# Substitutions in a minibinder against an ArsR family regulator

The target is an ArsR family transcriptional regulator from Burkholderiaceae, possibly a single domain of it, and the binder has 72 residues. All structures and effects on binding described here come from computation, not experiment.

Target sequence: MKRTTYHGLAAAVPANLPDPLPEPAVSDLRLDAIFSALADPLRLTIVRRLLLESEAYDHPCSWFGFNRAKSSLTHHFKALREAGVIRQRQYGLERRSRVRTEDLDSRFPGLLQLVTAWDPPGNEQG

Starting binder: EEEEEEEDEEEEEEEMERRIREMRRWARSIVRSARESGDLEGDEDELERSAEAFLAMIEEAEERRRRRRRRN

Computed backbone of the complex, before any changes:
Amino acid sequence: MKRTTYHGLAAAVPANLPDPLPEPAVSDLRLDAIFSALADPLRLTIVRRLLLESEAYDHPCSWFGFNRAKSSLTHHFKALREAGVIRQRQYGLERRSRVRTEDLDSRFPGLLQLVTAWDPPGNEQG
Amino acid sequence: EEEEEEEDEEEEEEEMERRIREMRRWARSIVRSARESGDLEGDEDELERSAEAFLAMIEEAEERRRRRRRRN
């Protein structure tokens, strides 16, 4: 089994990092909740882009460039956070997201490789 | 008299099926590891149902590709 190098993991941690929004503890992560959160093409795309395309410590919703209402996207990010797939922090008026890579690799080895191996159907091109 | 070029389509279909089986095997291996570590506080039915929902999404994407292939 080969670990994928995720570019955002090397990014510098911001000096004044806000506390995370509520999320499950590492010991409370549940695989069923994680699979349920990932069983949606948009949420899978969110996680894949954070793993494969990140160049910063975390990213706001606007970084993804989705053509959707902000309230609809907030629901998807919240589902990922509550399952423990991503961690979110509030920077003023903007939330930013990062995958909980170390926690997920520790609890469920191989899961993130499965996520990055599958190309979701195109869902935001029109 | 049979000048169909079905061999290329069959090879692509077999490769896609192999890829789907590989992804299914990975997902089931992850589930098995969670069982063996004894970290099953939740219902086993919920874990199986959520893994099947994820696999069903992958299967649907593969079936859409098959339908496009057959129509072309």

The binder lays two helices against the target. On helix 1, Met23, Trp26 and Ile30 cover a patch that includes target Leu31, Leu111, Leu114 and Trp118. On helix 2, Leu47, Ala51, Phe54, Met57 and Ile58 run from target Leu31 past Phe35 to Pro41 and Trp118. In the connecting loop, Asp39 and Glu41 form salt bridges with target Arg107 and Arg30, respectively.

This design is the first baseline, and each candidate is compared with the baseline it is built from.

## The end of helix 1

The first candidate is E1D/S33R. Neither binder Glu1 nor Ser33 has a steady contact with the target. Predicted affinity rises, and the pair enters the baseline. Asp1 remains uninvolved, while Arg33 hydrogen-bonds to the backbone of target Pro109. Arginine's reach is the likelier explanation, though the two changes are not tested separately.

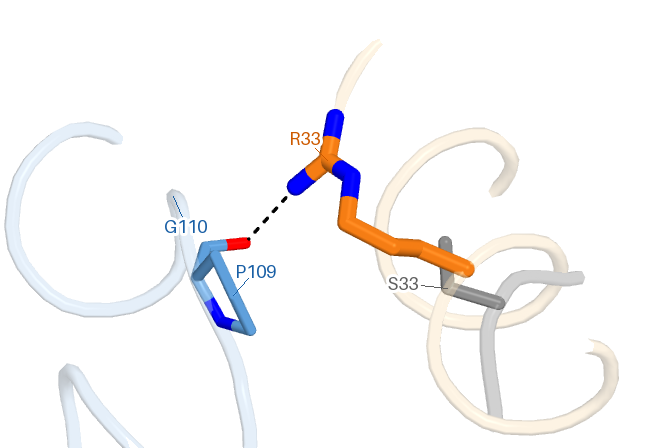
S33R beside target Pro109 and Gly110, with the old side chain in gray, the new one in orange and target residues in blue. Only one of the repeated predictions is pictured each time, with dashes for its possible hydrogen bonds; the description keeps to bonds found in a majority of the models.

R33Q/E62R replaces that arginine along with binder Glu62, which grazes target Trp118 and Asp119. The predicted effect is negative, and the model cannot place the binder reliably. Shorter, uncharged glutamine may miss the target backbone, but Arg62 could also be responsible.

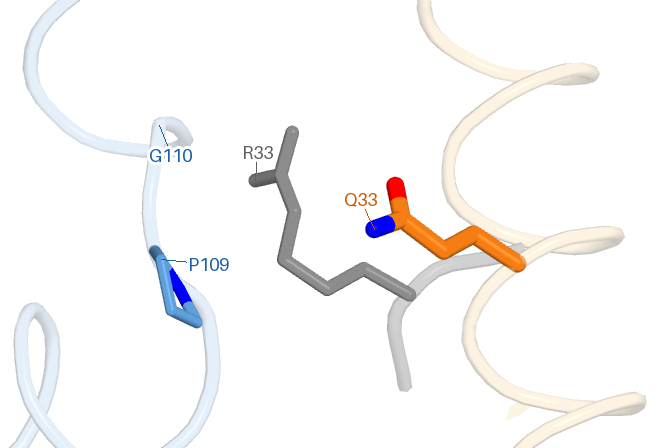
R33Q near target Pro109 and Gly110, overlaid on the earlier design's pose.

## Along helix 2

S50A/E62A removes the same glutamate and the hydroxyl of binder Ser50, which rests on target Asp32 and hydrogen-bonds to its backbone. The pair is predicted to be tolerated, with no clear gain, so the baseline stays. Ala50 still rests on target Asp32, and Ala62 has no steady partner. The serine's hydrogen bond appears dispensable.

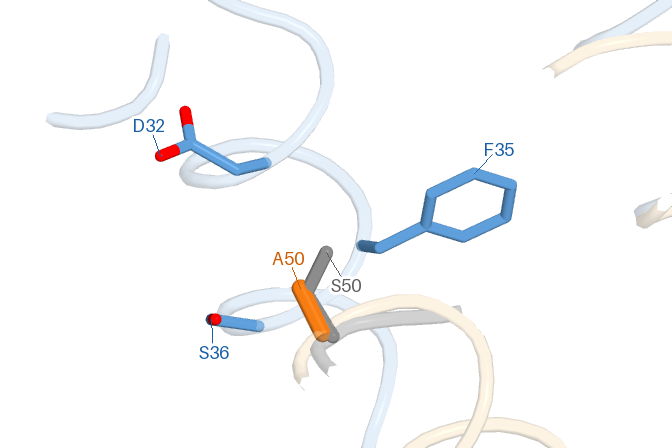
S50A with target Asp32, Phe35 and Ser36.

In M57W/A61D, the binder gives up Met57, which lies across target Ala39, Asp40, Pro41 and Leu44, and Ala61, which touches target Trp118. Predicted affinity falls sharply, and no dependable pose emerges. A rigid indole may not fit where flexible methionine does, and aspartate would bring charge against an aromatic ring.

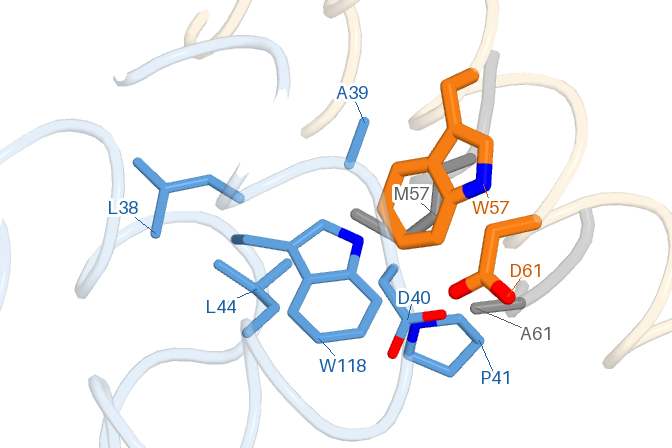
M57W/A61D among target Leu38 to Pro41, Leu44 and Trp118.

R33K/L47F/F54Y/I58D alters binder Arg33 and three hydrophobic contacts. Leu47 meets target Leu31, Asp32 and Phe35; Phe54 meets target Phe35, Leu38, Ala39, Leu44 and Leu114; and Ile58 meets target Trp118. The set is predicted to be severely damaging, leaving the binder's position uncertain. Extra bulk at 47, a buried hydroxyl at 54 and a carboxylate at 58 are all plausible costs.

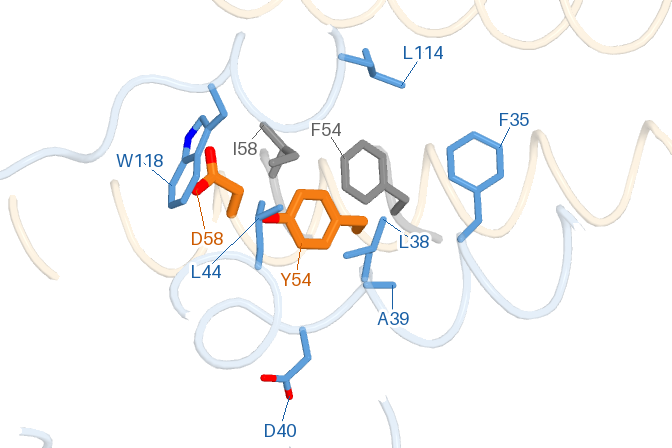
F54Y and I58D overlaid on the earlier design's pose, near target Phe35, Leu38, Leu114 and Trp118.

Next comes E46L/A51W. Binder Glu46 sits against the like-charged target Asp32, and Ala51 against target Phe35. The pair is predicted to impair binding greatly, and it yields no trustworthy complex. Any relief of charge repulsion may be outweighed by forcing tryptophan into an alanine's space.

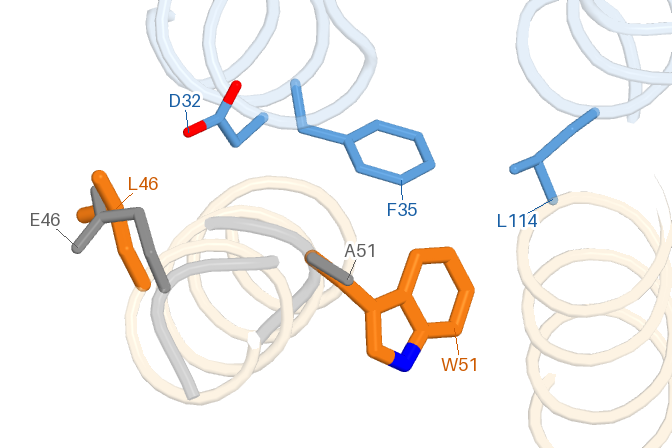
E46L/A51W with target Asp32, Phe35 and Leu114.

## Around target Leu31 and Asp32

I30V/S50A trims two binder side chains: Ile30, which contacts target Leu31, Gly110, Leu111 and Leu114, and Ser50, on target Asp32. This is predicted to boost binding and becomes the baseline. Val30 keeps all those partners except Leu114, and Ala50 stays on target Asp32. Binder Glu46 gains a salt bridge to target Arg30 and Ala61 reaches target Pro121, while Arg33 loses its hydrogen bond. Smaller side chains may let the helices settle differently. The earlier neutral result with S50A points toward valine, without isolating it.

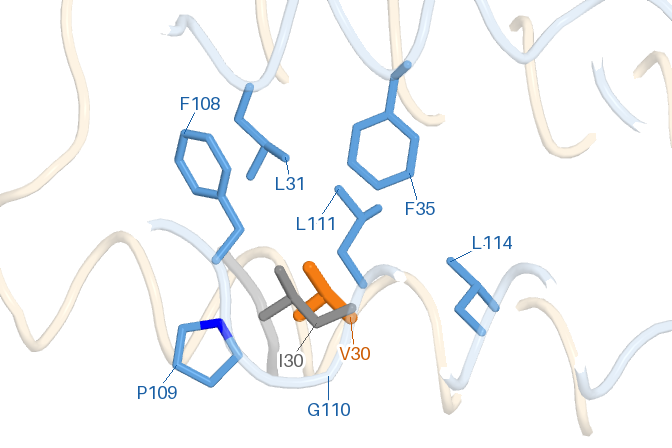
I30V near target Leu31, Phe35, Gly110, Leu111 and Leu114.

V30L/E41N/A50L/I58Q revisits both binder positions. It also changes Glu41, now only brushing target Ser27 and Arg30, and Ile58, on target Trp118. The predicted effect is strongly negative, with no reliable pose to inspect. Leucine may crowd target Asp32 at position 50, or glutamine may replace the packing at 58 poorly.

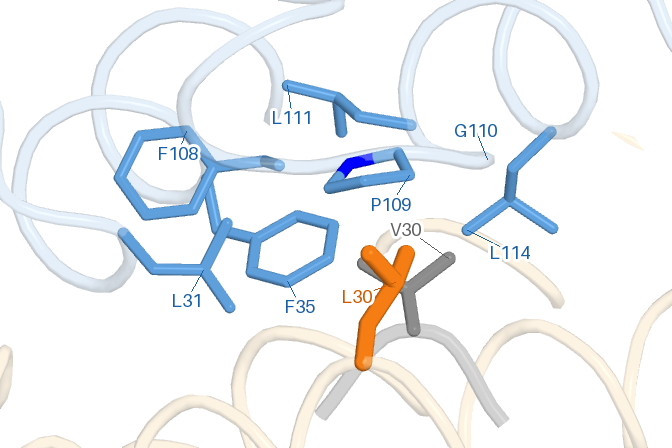
V30L beside target Leu31, Gly110, Leu111 and Leu114.

A50G/R65Y strips the binder methyl group that touches target Asp32 and replaces Arg65, which hydrogen-bonds to the backbone of target Asp119 and Pro120. Predicted affinity falls steeply, and the docking becomes uncertain. Glycine tends to destabilize helices, and tyrosine cannot reproduce arginine's several hydrogen-bond donors, so either could contribute.

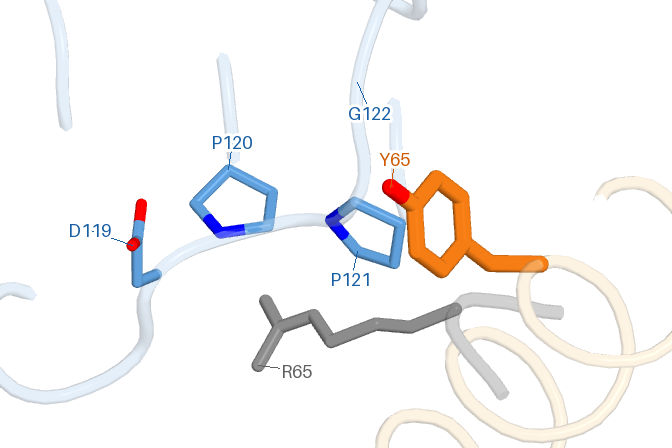
R65Y alongside target Asp119, Pro120, Pro121 and Gly122.

V30L/E41Q changes binder Val30, on target Leu31, Gly110 and Leu111, and the lightly engaged Glu41. Predicted affinity holds about level, and the baseline is retained. Leu30 trades target Leu31 for Leu114, while Gln41 skims target Arg30. Binder Arg33 regains its hydrogen bond, but Trp26 loses one to target Gly110 and Val31 leaves target Phe35. These exchanges seem to cancel, suggesting that V30L alone does not explain the earlier four-substitution result.

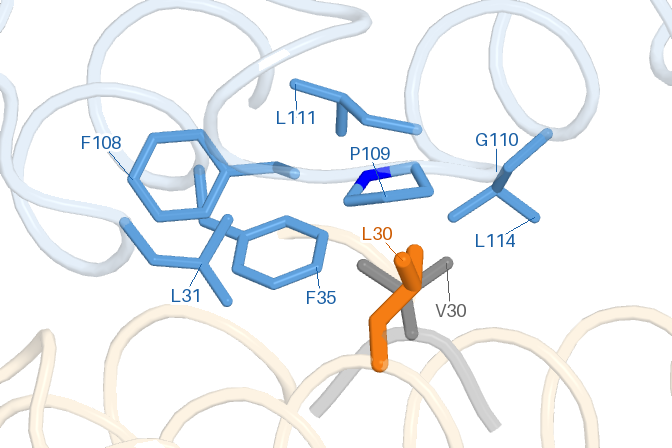
V30L with target Leu31, Phe35 and the stretch from Phe108 to Leu111.

## The connecting loop and neighboring helices

R33L/E41F puts hydrophobic residues in place of binder Arg33, currently resting on target Pro109, and Glu41, near target Ser27 and Arg30. It is predicted to diminish binding greatly, and no convincing pose is found. These edge positions probably suit polar side chains that can stay solvated.

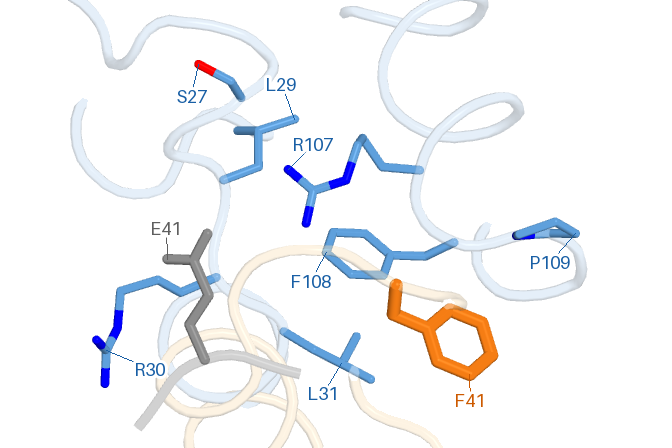
E41F overlaid on the earlier design's pose, near target Ser27, Arg30 and Arg107.

V31I/M57K enlarges binder Val31, which touches target Phe35, and puts a charge in place of Met57, on target Ala39 to Pro41 and Leu44. A large fall in affinity is predicted, without a settled binding mode. Lysine may pay for burying its charge despite the nearby target Asp40, and isoleucine may crowd target Phe35.

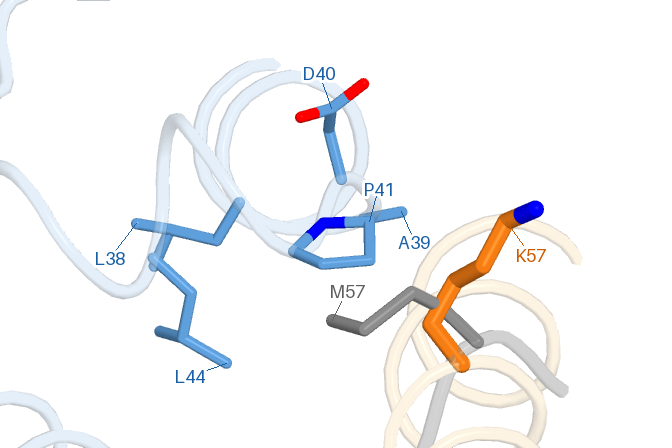
M57K facing target Leu38 to Pro41 and Leu44.

M23H/D39W/A51F/A53W introduces four rings into the binder. Met23 contacts target Leu114 and Trp118, Asp39 has a backbone hydrogen bond with target Arg107, Ala51 meets target Phe35, and Ala53 just reaches target Ala39. The combination is predicted to be highly damaging, and its placement is unreliable. Crowding at 51 would fit the earlier tryptophan candidate, though the other three changes cloud that reading.

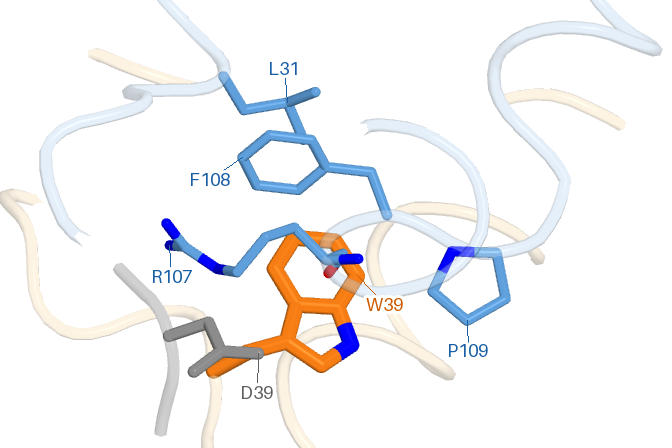
D39W near target Leu31, Arg107, Phe108 and Pro109.

E41V/L47F/E62F/R65Q replaces binder Glu41, near target Arg30, and Leu47, on target Leu31, Asp32 and Phe35. It also removes Glu62, now hydrogen-bonded to target Trp118, and Arg65, bonded to the backbone of target Asp119 and Pro120. Predicted affinity drops heavily, with no credible pose. Phenylalanine may again be too bulky at 47, but the causes cannot be separated.

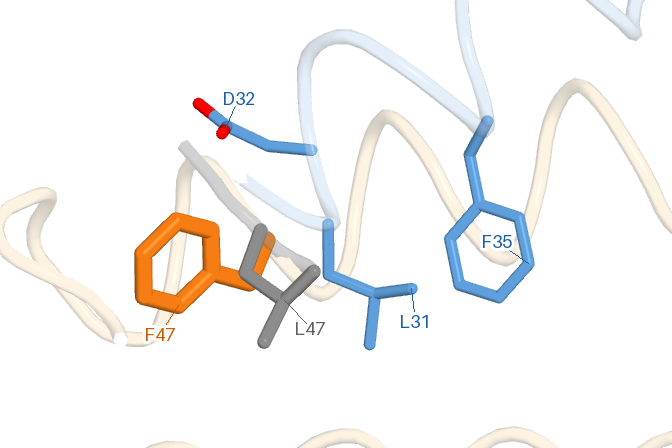
L47F against target Leu31, Asp32 and Phe35.

## Around target Trp118 and Arg107

In R19K/L40H/I58R/E62A, binder Arg19 and Leu40 have no steady target contacts, while Ile58 lies against target Trp118 and Glu62 hydrogen-bonds to it. The set is predicted to improve binding greatly and becomes the baseline.

Binder Arg58 packs against target Leu44 and hydrogen-bonds to the backbone of target Leu114 and Trp118, despite the like charge of target Arg48 nearby. Lys19 gains a backbone hydrogen bond with target Trp118, His40 grazes target Leu31, and Ala62 has no steady contact. Binder Glu22 and Trp26 now meet target Trp118 and Ala27 meets target Leu114, although Met23, Phe54 and Ala61 each lose a contact. Arginine can pack with its stem and donate hydrogen bonds at its tip, which aspartate cannot and glutamine does with less reach. That may explain the gain, but the credit belongs to the set.

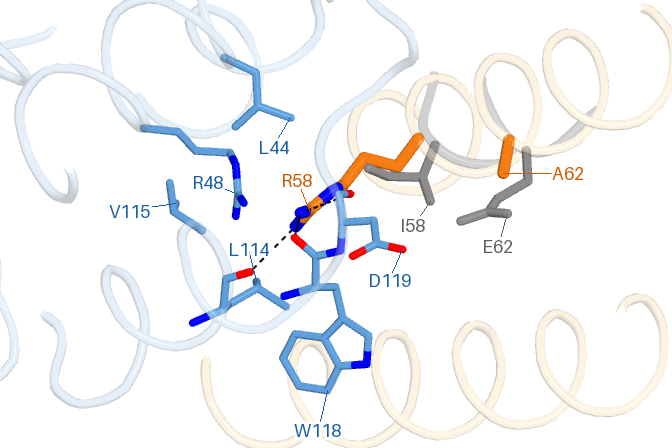
I58R and E62A with target Leu44, Arg48, Leu114, Val115, Trp118 and Asp119.

D39E/A61L lengthens binder Asp39, which rests on target Arg107 and shares a backbone hydrogen bond with it, and Ala61, now without a steady partner. The predicted effect is negative, so the baseline stands. Glu39 adds a salt bridge to target Arg107 and Leu61 reaches target Pro41. Binder Met23 and Ala62 also gain contacts, but Lys19, Glu22 and Trp26 all lose target Trp118. The additions apparently do not repay that loss.

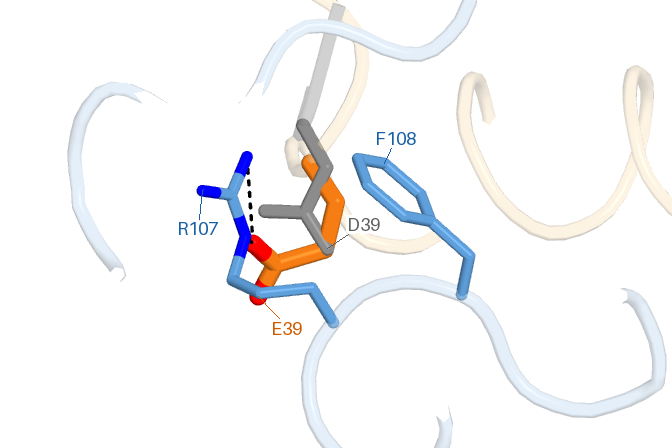
D39E beside target Arg107 and Phe108.

## What the target asks of a binder

The best design carries E1D/R19K/I30V/S33R/L40H/S50A/I58R/E62A. Its interface is modelled with confidence, and its predicted binding is far better than at the start.

Final binder: DEEEEEEDEEEEEEEMERKIREMRRWARSVVRRARESGDHEGDEDELERAAEAFLAMREEAAERRRRRRRRN

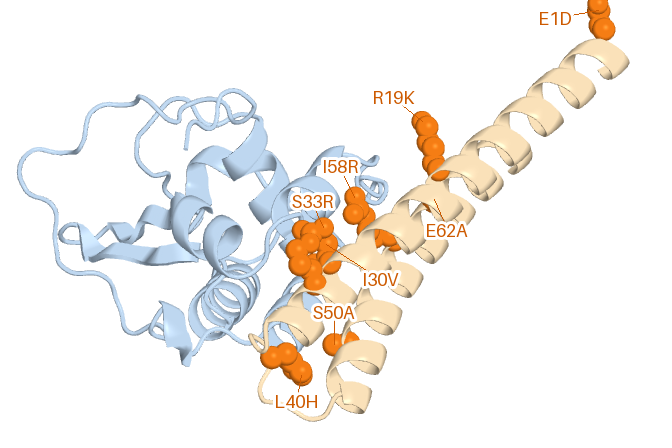
The final complex, with the target in pale blue, the binder in pale orange and side chains that differ from the start as orange spheres.

The predictions favor a closely fitted hydrophobic center. Binder Val31, Leu47, Ala51 and Phe54 surround target Phe35, and Met57 covers target Ala39 to Pro41 and Leu44. Position 30 takes an aliphatic residue, with valine retained and leucine tolerated, and alanine suffices at 50.

Around that center, they favor binder Lys19, Glu22, Met23 and Trp26 gathered on target Trp118, and long hydrogen-bond donors that reach the target backbone: Arg33 at target Pro109, and Arg58 at target Leu114 and Trp118.

They disfavor candidates with aromatic bulk at binder positions 47 or 51, tryptophan or lysine at 57, or hydrophobic residues at 41, and added contacts that come at the expense of target Trp118. Because every candidate combines substitutions, these single-position preferences remain inferences.